The target is uL13, a protein of the large ribosomal subunit, here from an archaeon.

Target sequence: MMIVDAEDAIVGRLATDVAKLLLNGETVNVVNAEKGVLSGEPSKTIEKYKNRRNQKDKANPTHSPYLSRRPDLLVKRIIRGMLPFKSPRGMIAFKKLKVYMGVPPTLSLTKKEKLGFKKKDALHSRYITVADLCSRLGYDG

Starting binder: GDEEEELYERAAIDPEAYARWIVGFDDVVLDGDLNKEEQINVMRMWVDVVGDKEFMKKTLKAMLKVLDEYEKNYPDFAKRQKEVAKKVLKELEQ

Predicted structure:
Amino acid sequence: MMIVDAEDAIVGRLATDVAKLLLNGETVNVVNAEKGVLSGEPSKTIEKYKNRRNQKDKANPTHSPYLSRRPDLLVKRIIRGMLPFKSPRGMIAFKKLKVYMGVPPTLSLTKKEKLGFKKKDALHSRYITVADLCSRLGYDG
Amino acid sequence: GDEEEELYERAAIDPEAYARWIVGFDDVVLDGDLNKEEQINVMRMWVDVVGDKEFMKKTLKAMLKVLDEYEKNYPDFAKRQKEVAKKVLKELEQ
């Protein structure tokens, strides 16, 4: 079992590393999901997520997947995107993933893994936290 | 909950549905965080893990069609993601 801290992590890069761990048979718990960041101009990122969420295919609902407003579910969905669901390997790997806002009490004393993904301090661009993005999408929590 | 969503997605998986899932969510998410070469490498990983070359060829071709729908409102996104998909598709066709 591995615990990966999303605080200040560039979420897309964290997601590729976590996906590789899951595909290698590891059980991964991602904590502080709301404290991860998405690089790029915040207003453009907010607009992209709002527009993608509203682009449902009414004739084919399976072609227009729901975009969650909860920080933990959004990060979980991003990681799931790295795992091809056509393959049983991808489905099995995804079931080994748990994502949390904050650090659950049962995990508070467990040592967090140090992965090599870049964090927000390596960015030369602006960014938005997952928490702020989800708030702008309508999350009240 | 999560298990019902997974079953729904498994039942709906075909090249066109998978392509819309990739373009409409995964590509949007990664557009800011990864450069073009990193996105190509993610796509290569998907091809490898799926292990079905013909399914992935069909998926990539469907992605190009889905990206045509995005071109009017998101021209830079559509252009970049078409380049990623075309690169990997060309590799599979060799």

The site mixes basic and hydrophobic surface. The target's helices supply R13, K48, R52 and R77 alongside L23, I78 and M82, while a strand brings in S39 and a loop presents P84, F85 and K86. The 94-residue binder meets it mainly with helices 2 and 3 and the loop between them.

Every structure and binding outcome here comes from computation, not measurement. Each variant is built on, and compared with, the best design so far, called the parent.

Variant F55W is predicted to enhance affinity. In helix 4, both the old and new rings lie against target K86. The partner is the same, so the broader indole may simply cover the lysine's hydrocarbon stem better. W55 is carried forward.

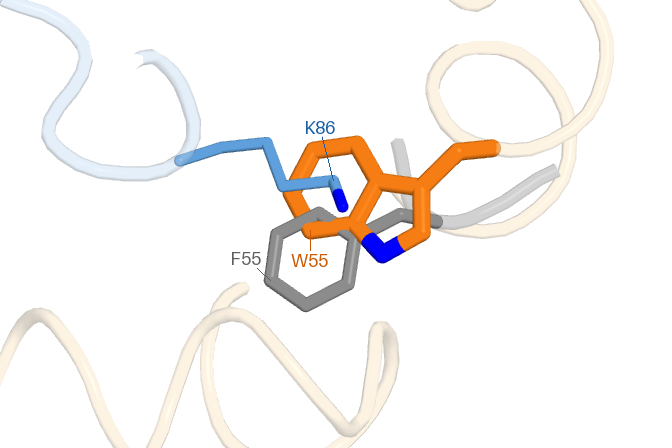
F55W beside target K86, with the old side chain gray, the new one orange and target residues blue. In every panel, a dashed line is a polar contact in that particular model; the text goes by what most predictions agree on, which may be fewer bonds.

Y18L makes the modelled binder far less sticky toward the target. In helix 2, the tyrosine hydrogen-bonds to the backbone of target F85, whereas leucine finds no lasting partner. Binder E5 and E9 also leave target F94 and M91. A shorter side chain with no hydroxyl probably cannot hold this edge of the interface, and Y18 stays.

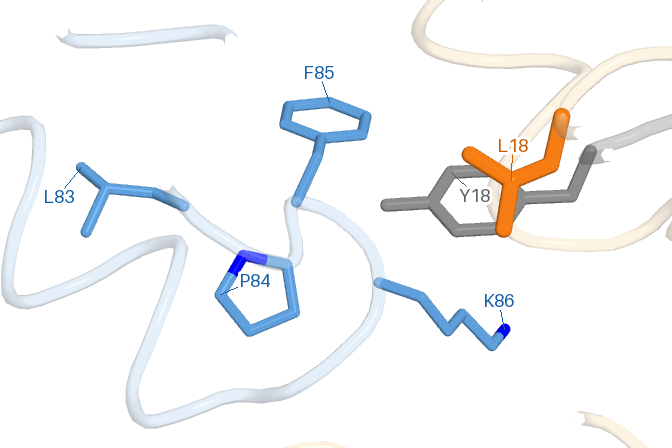
Y18L near target L83, P84, F85 and K86.

Carrying F25L and V28I, both in helix 2, the binder is predicted to bind less well than the parent. F25 only grazes target R52 and R77, while leucine settles on I78 and G81. Binder position 28 moves from target K48 to Y49 and R52, and binder D27 gains a salt bridge to K48. These reasonable-looking contacts do not explain the decline, and neither substitution is kept.

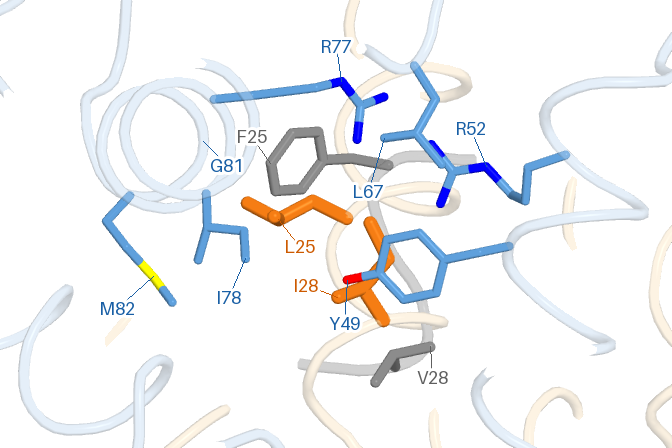
F25L and V28I among target Y49, R52, R77, I78 and G81.

With E38Y, the binder likely ranks far below the parent. The helix 3 glutamate rests against target R13 and forms a salt bridge with it. Tyrosine removes the negative charge and adds bulk, either of which could matter. The variant has no reliable modelled placement, so its contacts cannot be read, and E38 stays.

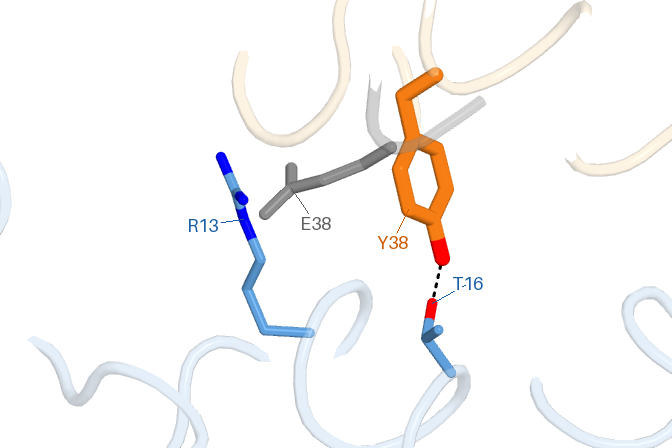
E38Y beside target R13 and T16.

Computation places D33F far below the parent. In the loop after helix 2, D33 nestles against target I10, G12 and L38 and hydrogen-bonds with G12, R13 and S39. With phenylalanine, the complex cannot be modelled with confidence. A large ring plausibly has no room so close to the target's backbone, and the aspartate is retained.

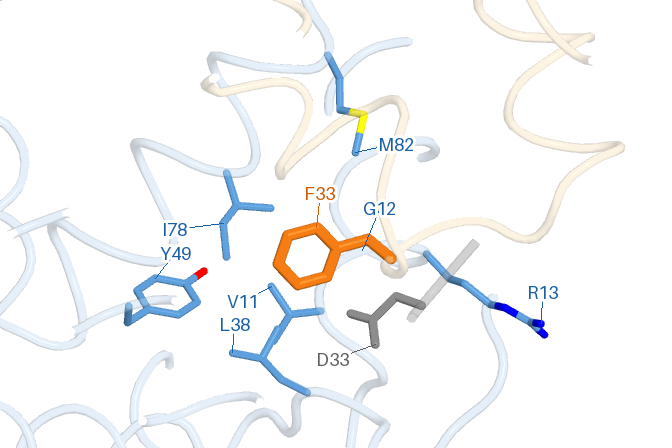
D33F, overlaid on the parent's pose, near target V11, G12, R13 and L38.

The pair E5D and E38V is predicted to lower affinity sharply and is discarded. In the parent, helix 1's E5 touches target F94 and E38 pairs with target R13; the variant's position is uncertain. Both replacements of E38 remove its charge, which points toward the salt bridge, although the shorter D5 may contribute here.

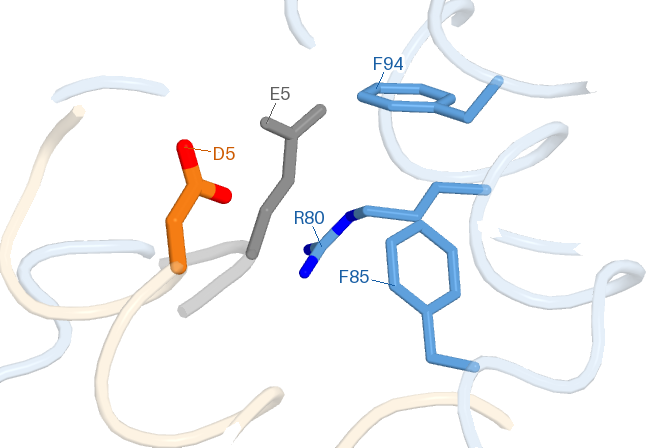
E5D, overlaid on the parent's pose, near target R80, F85 and F94.

Together, D27L and M43Q render the binder stickier in the prediction. In helix 2, D27 only brushes target R52, whereas leucine lies along target K48 and hydrogen-bonds to it through its own backbone. Position 43, in helix 3, has no consistent contact either way. The binder also shifts: its E4 trades target R80 for R52, and its E5 pairs with target R77. Leucine against a lysine stem is an appealing explanation, but it cannot be separated from Q43 or the shift. Both substitutions join the parent.

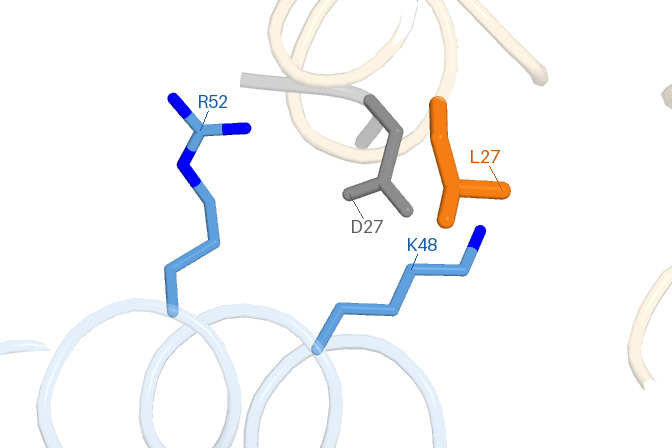
D27L beside target K48 and R52.

With W46R and W55F, modelled binding is impaired, and both tryptophans stay. In helix 3, W46 covers target M82 and P84 and hydrogen-bonds to the M82 backbone. Arginine keeps only P84 and brings positive charge to an already basic site. F55 still touches target K86, but it reverses the earlier favorable substitution, so the cost cannot be assigned to R46 alone.

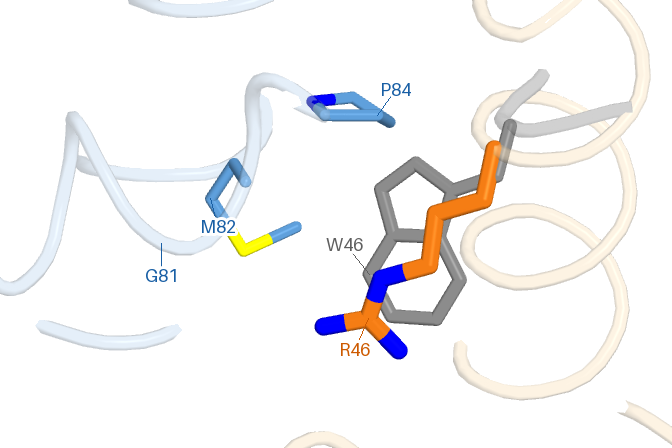
W46R near target G81, M82 and P84.

The variant with E3Q and L30T likely ranks alongside the parent as a binder. Position 3, in helix 1, has no stable target contact with either residue. In helix 2, L30 leans on target M82, which the smaller, more polar threonine scarcely reaches. Binder E5 loses its salt bridges while binder V42 gains contact with target T16, so the changes may offset one another. The parent is unchanged.

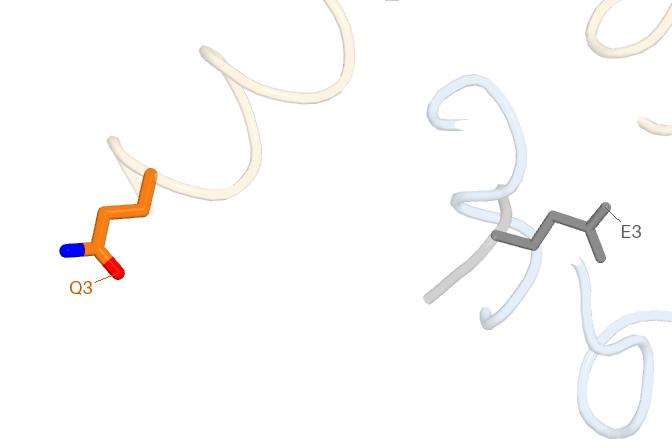
E3Q, with the old binder overlaid on the new pose and no target residue close enough to draw.

Modelling puts E4H with L34V far below the parent. Helix 1's E4 gives up its salt bridge to target R52, and histidine instead touches Y66 and R77, hydrogen-bonding to the Y66 backbone. In the binder's loop, L34 rests on target R13, while valine touches both G12 and R13. The lost charge pair or the branched valine could be responsible, and neither substitution is adopted.

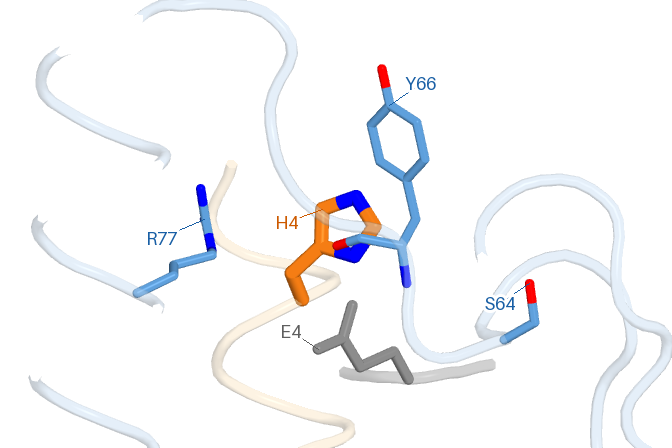
E4H near target S64, Y66 and R77, with the old binder overlaid on the new pose.

Variant L34I with V42P is expected to be strongly affinity-lowering and is set aside. The parent's L34 lies on target R13 and its V42 on target M82, but no dependable complex emerges for the variant. Proline lacks the amide hydrogen a helix needs and may distort helix 3, so this says little about isoleucine alone.

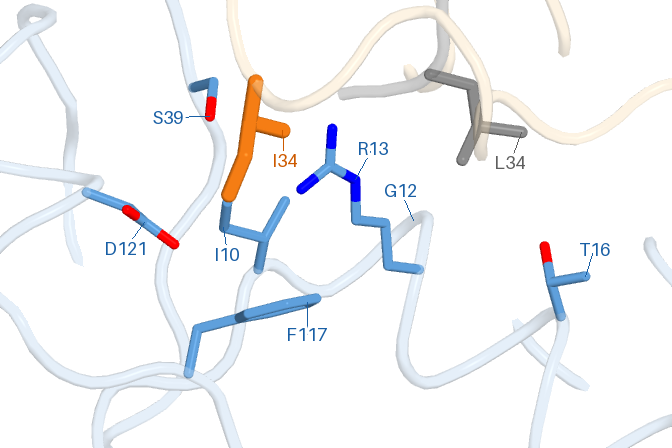
L34I, overlaid on the parent's pose, near target I10, G12, R13 and T16.

A11L and N73K leave the binder stickier toward the target, by prediction. In helix 1, alanine just skims target K86, whereas leucine reaches target F85. Binder Y18 and W21 now also press against that ring, although binder E4 and E5 lose salt bridges to target R52 and R77. Position 73, in helix 4, stays clear of the target. A hydrophobic cluster around F85 is the likeliest source of the gain, though L11 is not tested alone. Both substitutions are carried forward.

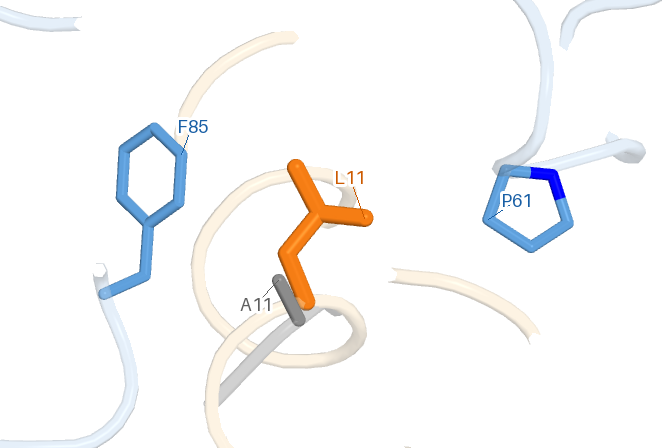
A11L beside target P61 and F85.

Carrying E4Y and W21L, the binder is computed to bind more weakly, so the parent stands. Tyrosine still touches target R77 but cannot make the salt bridge that E4 now forms there. In helix 2, W21 spans target G81 and F85, with a backbone hydrogen bond to R52; leucine only grazes R52. Binder L11 and Y18 lose F85 too, suggesting that the large indole supports the whole cluster, although Y4 may share the cost.

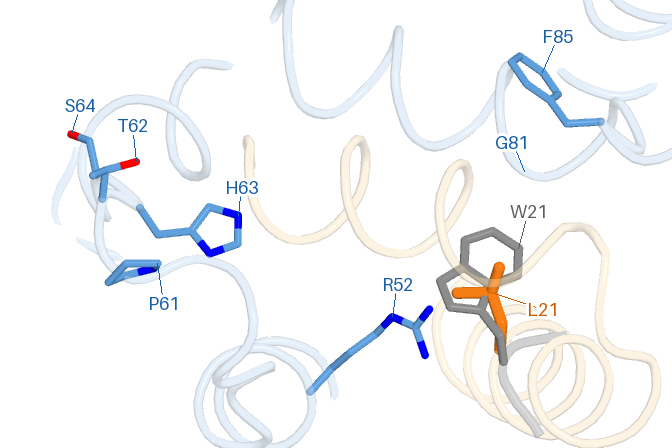
W21L among target R52, P61, T62, G81 and F85.

With V28W and L34Q, the binder likely ranks far beneath the parent, which is retained. V28 fits among target K48, Y49 and R52, but tryptophan keeps only R52, perhaps because it is too large. Q34 exchanges leucine's packing on target R13 for hydrogen bonds to T16 and the G12 backbone. Farther off, binder D48 loses its salt bridge to target R89. New hydrogen bonds evidently do not guarantee a better prediction.

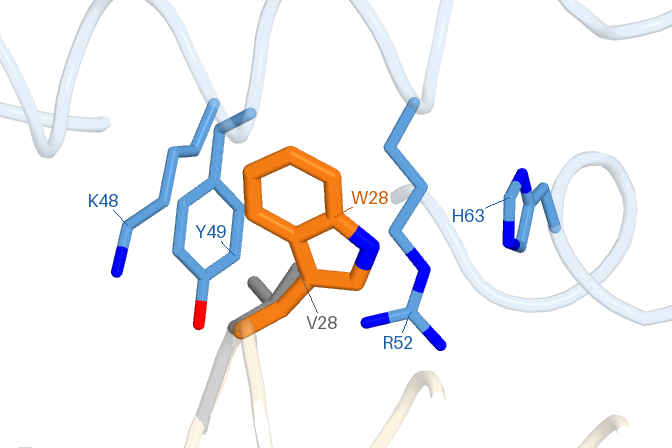
V28W beside target K48, Y49, R52 and H63.

Computation places D33A about level with the parent, and it is not adopted. Alanine keeps the contact with target G12 and the backbone hydrogen bond to R13, while losing I10 and the bonds to G12 and S39. Read together with D33F, this suggests that a small side chain matters more here than aspartate's polar network.

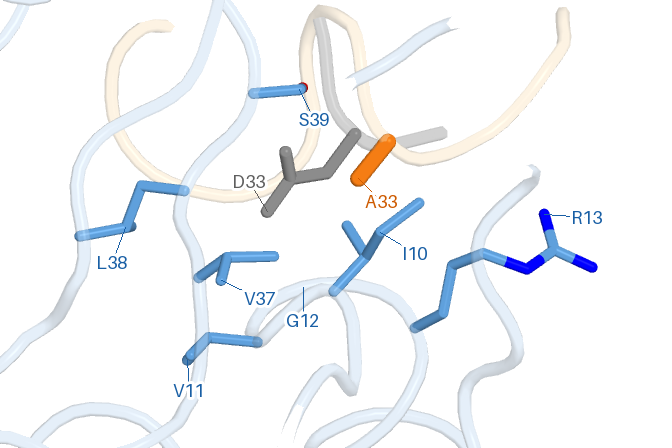
D33A near target I10, G12, R13 and S39.

The combination of L34P and V49R is predicted to reduce affinity greatly and is dropped. In the parent, L34 covers target R13, while helix 3's V49 sits among target L23, P84 and R89 and hydrogen-bonds through its backbone to S87. The variant yields no trustworthy pose. Proline may constrain the loop, and arginine would put a long, positive side chain in a partly hydrophobic niche beside target R89.

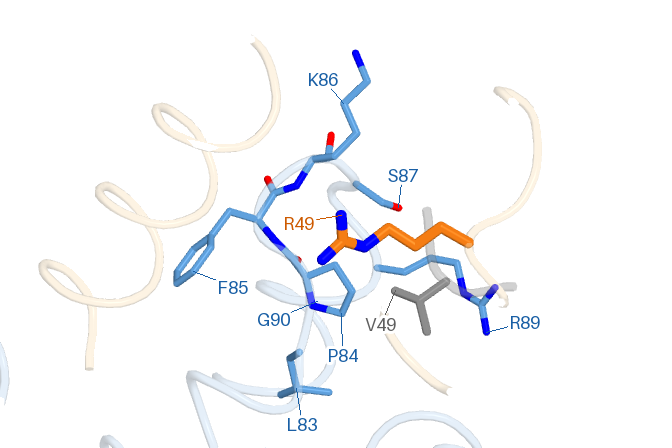
V49R, overlaid on the parent's pose, near target P84, K86, S87 and R89.

R20K and V42I make the binder less sticky in the model, and neither is kept. In helix 2, R20 touches target T62, a contact that lysine does not sustain despite having the same charge. Isoleucine at binder position 42 meets target T16 and M82 just as valine does. The lost T62 contact is the visible difference, but crowding by the extra methyl group is also possible.

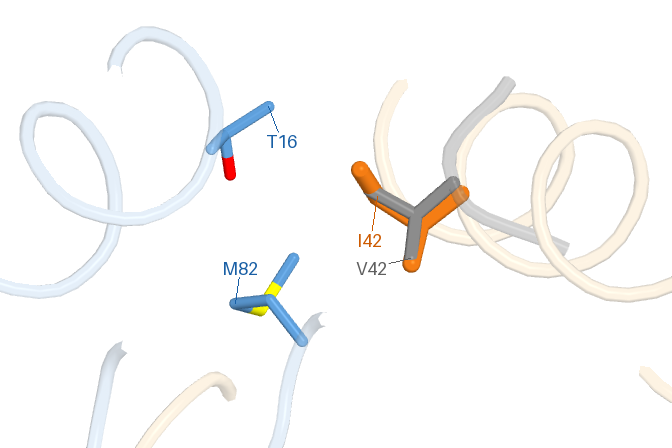
V42I beside target T16 and M82.

The best design overall carries A11L, D27L, M43Q, F55W and N73K. It is predicted to bind far better than the starting design, and its interface is modelled with confidence.

Final binder: GDEEEELYERLAIDPEAYARWIVGFDLVVLDGDLNKEEQINVQRMWVDVVGDKEWMKKTLKAMLKVLDEYEKKYPDFAKRQKEVAKKVLKELEQ

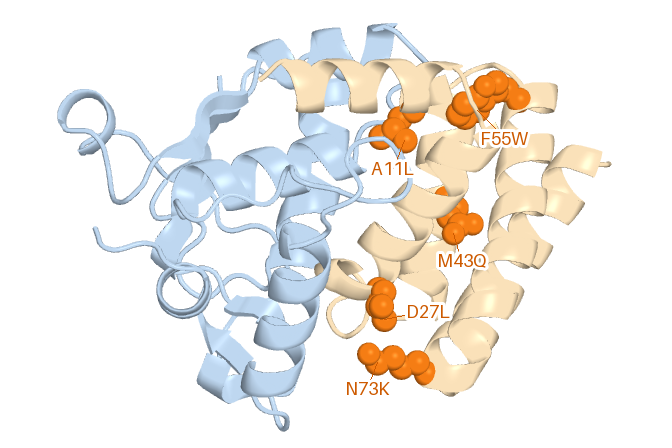
The final complex, with the target pale blue, the binder pale orange and side chains that differ from the start as orange spheres.

The predictions favor hydrophobic and aromatic cover for the target's P84 to K86 loop: binder L11, Y18 and W21 around F85, W46 and V49 on P84, and W55 against K86. They also favor nonpolar packing on target I78 and M82 through binder F25, and along the stems of target K48 and R13 through binder L27, V28 and L34. Every variant replacing L34 is predicted to bind far worse, though each carries a second substitution. Only the preferences for Y18, E38, W55 and a small residue at 33 rest on single substitutions.

Among polar positions, the predictions favor keeping acidic E38 opposite target R13, while aspartate and alanine serve about equally at 33. They weigh against a bulky ring at 33 and against shrinking the aromatic at 18. More tentatively, they disfavor shrinking W21, enlarging V28, adding arginine at 46 or 49, and placing proline at 34 or 42.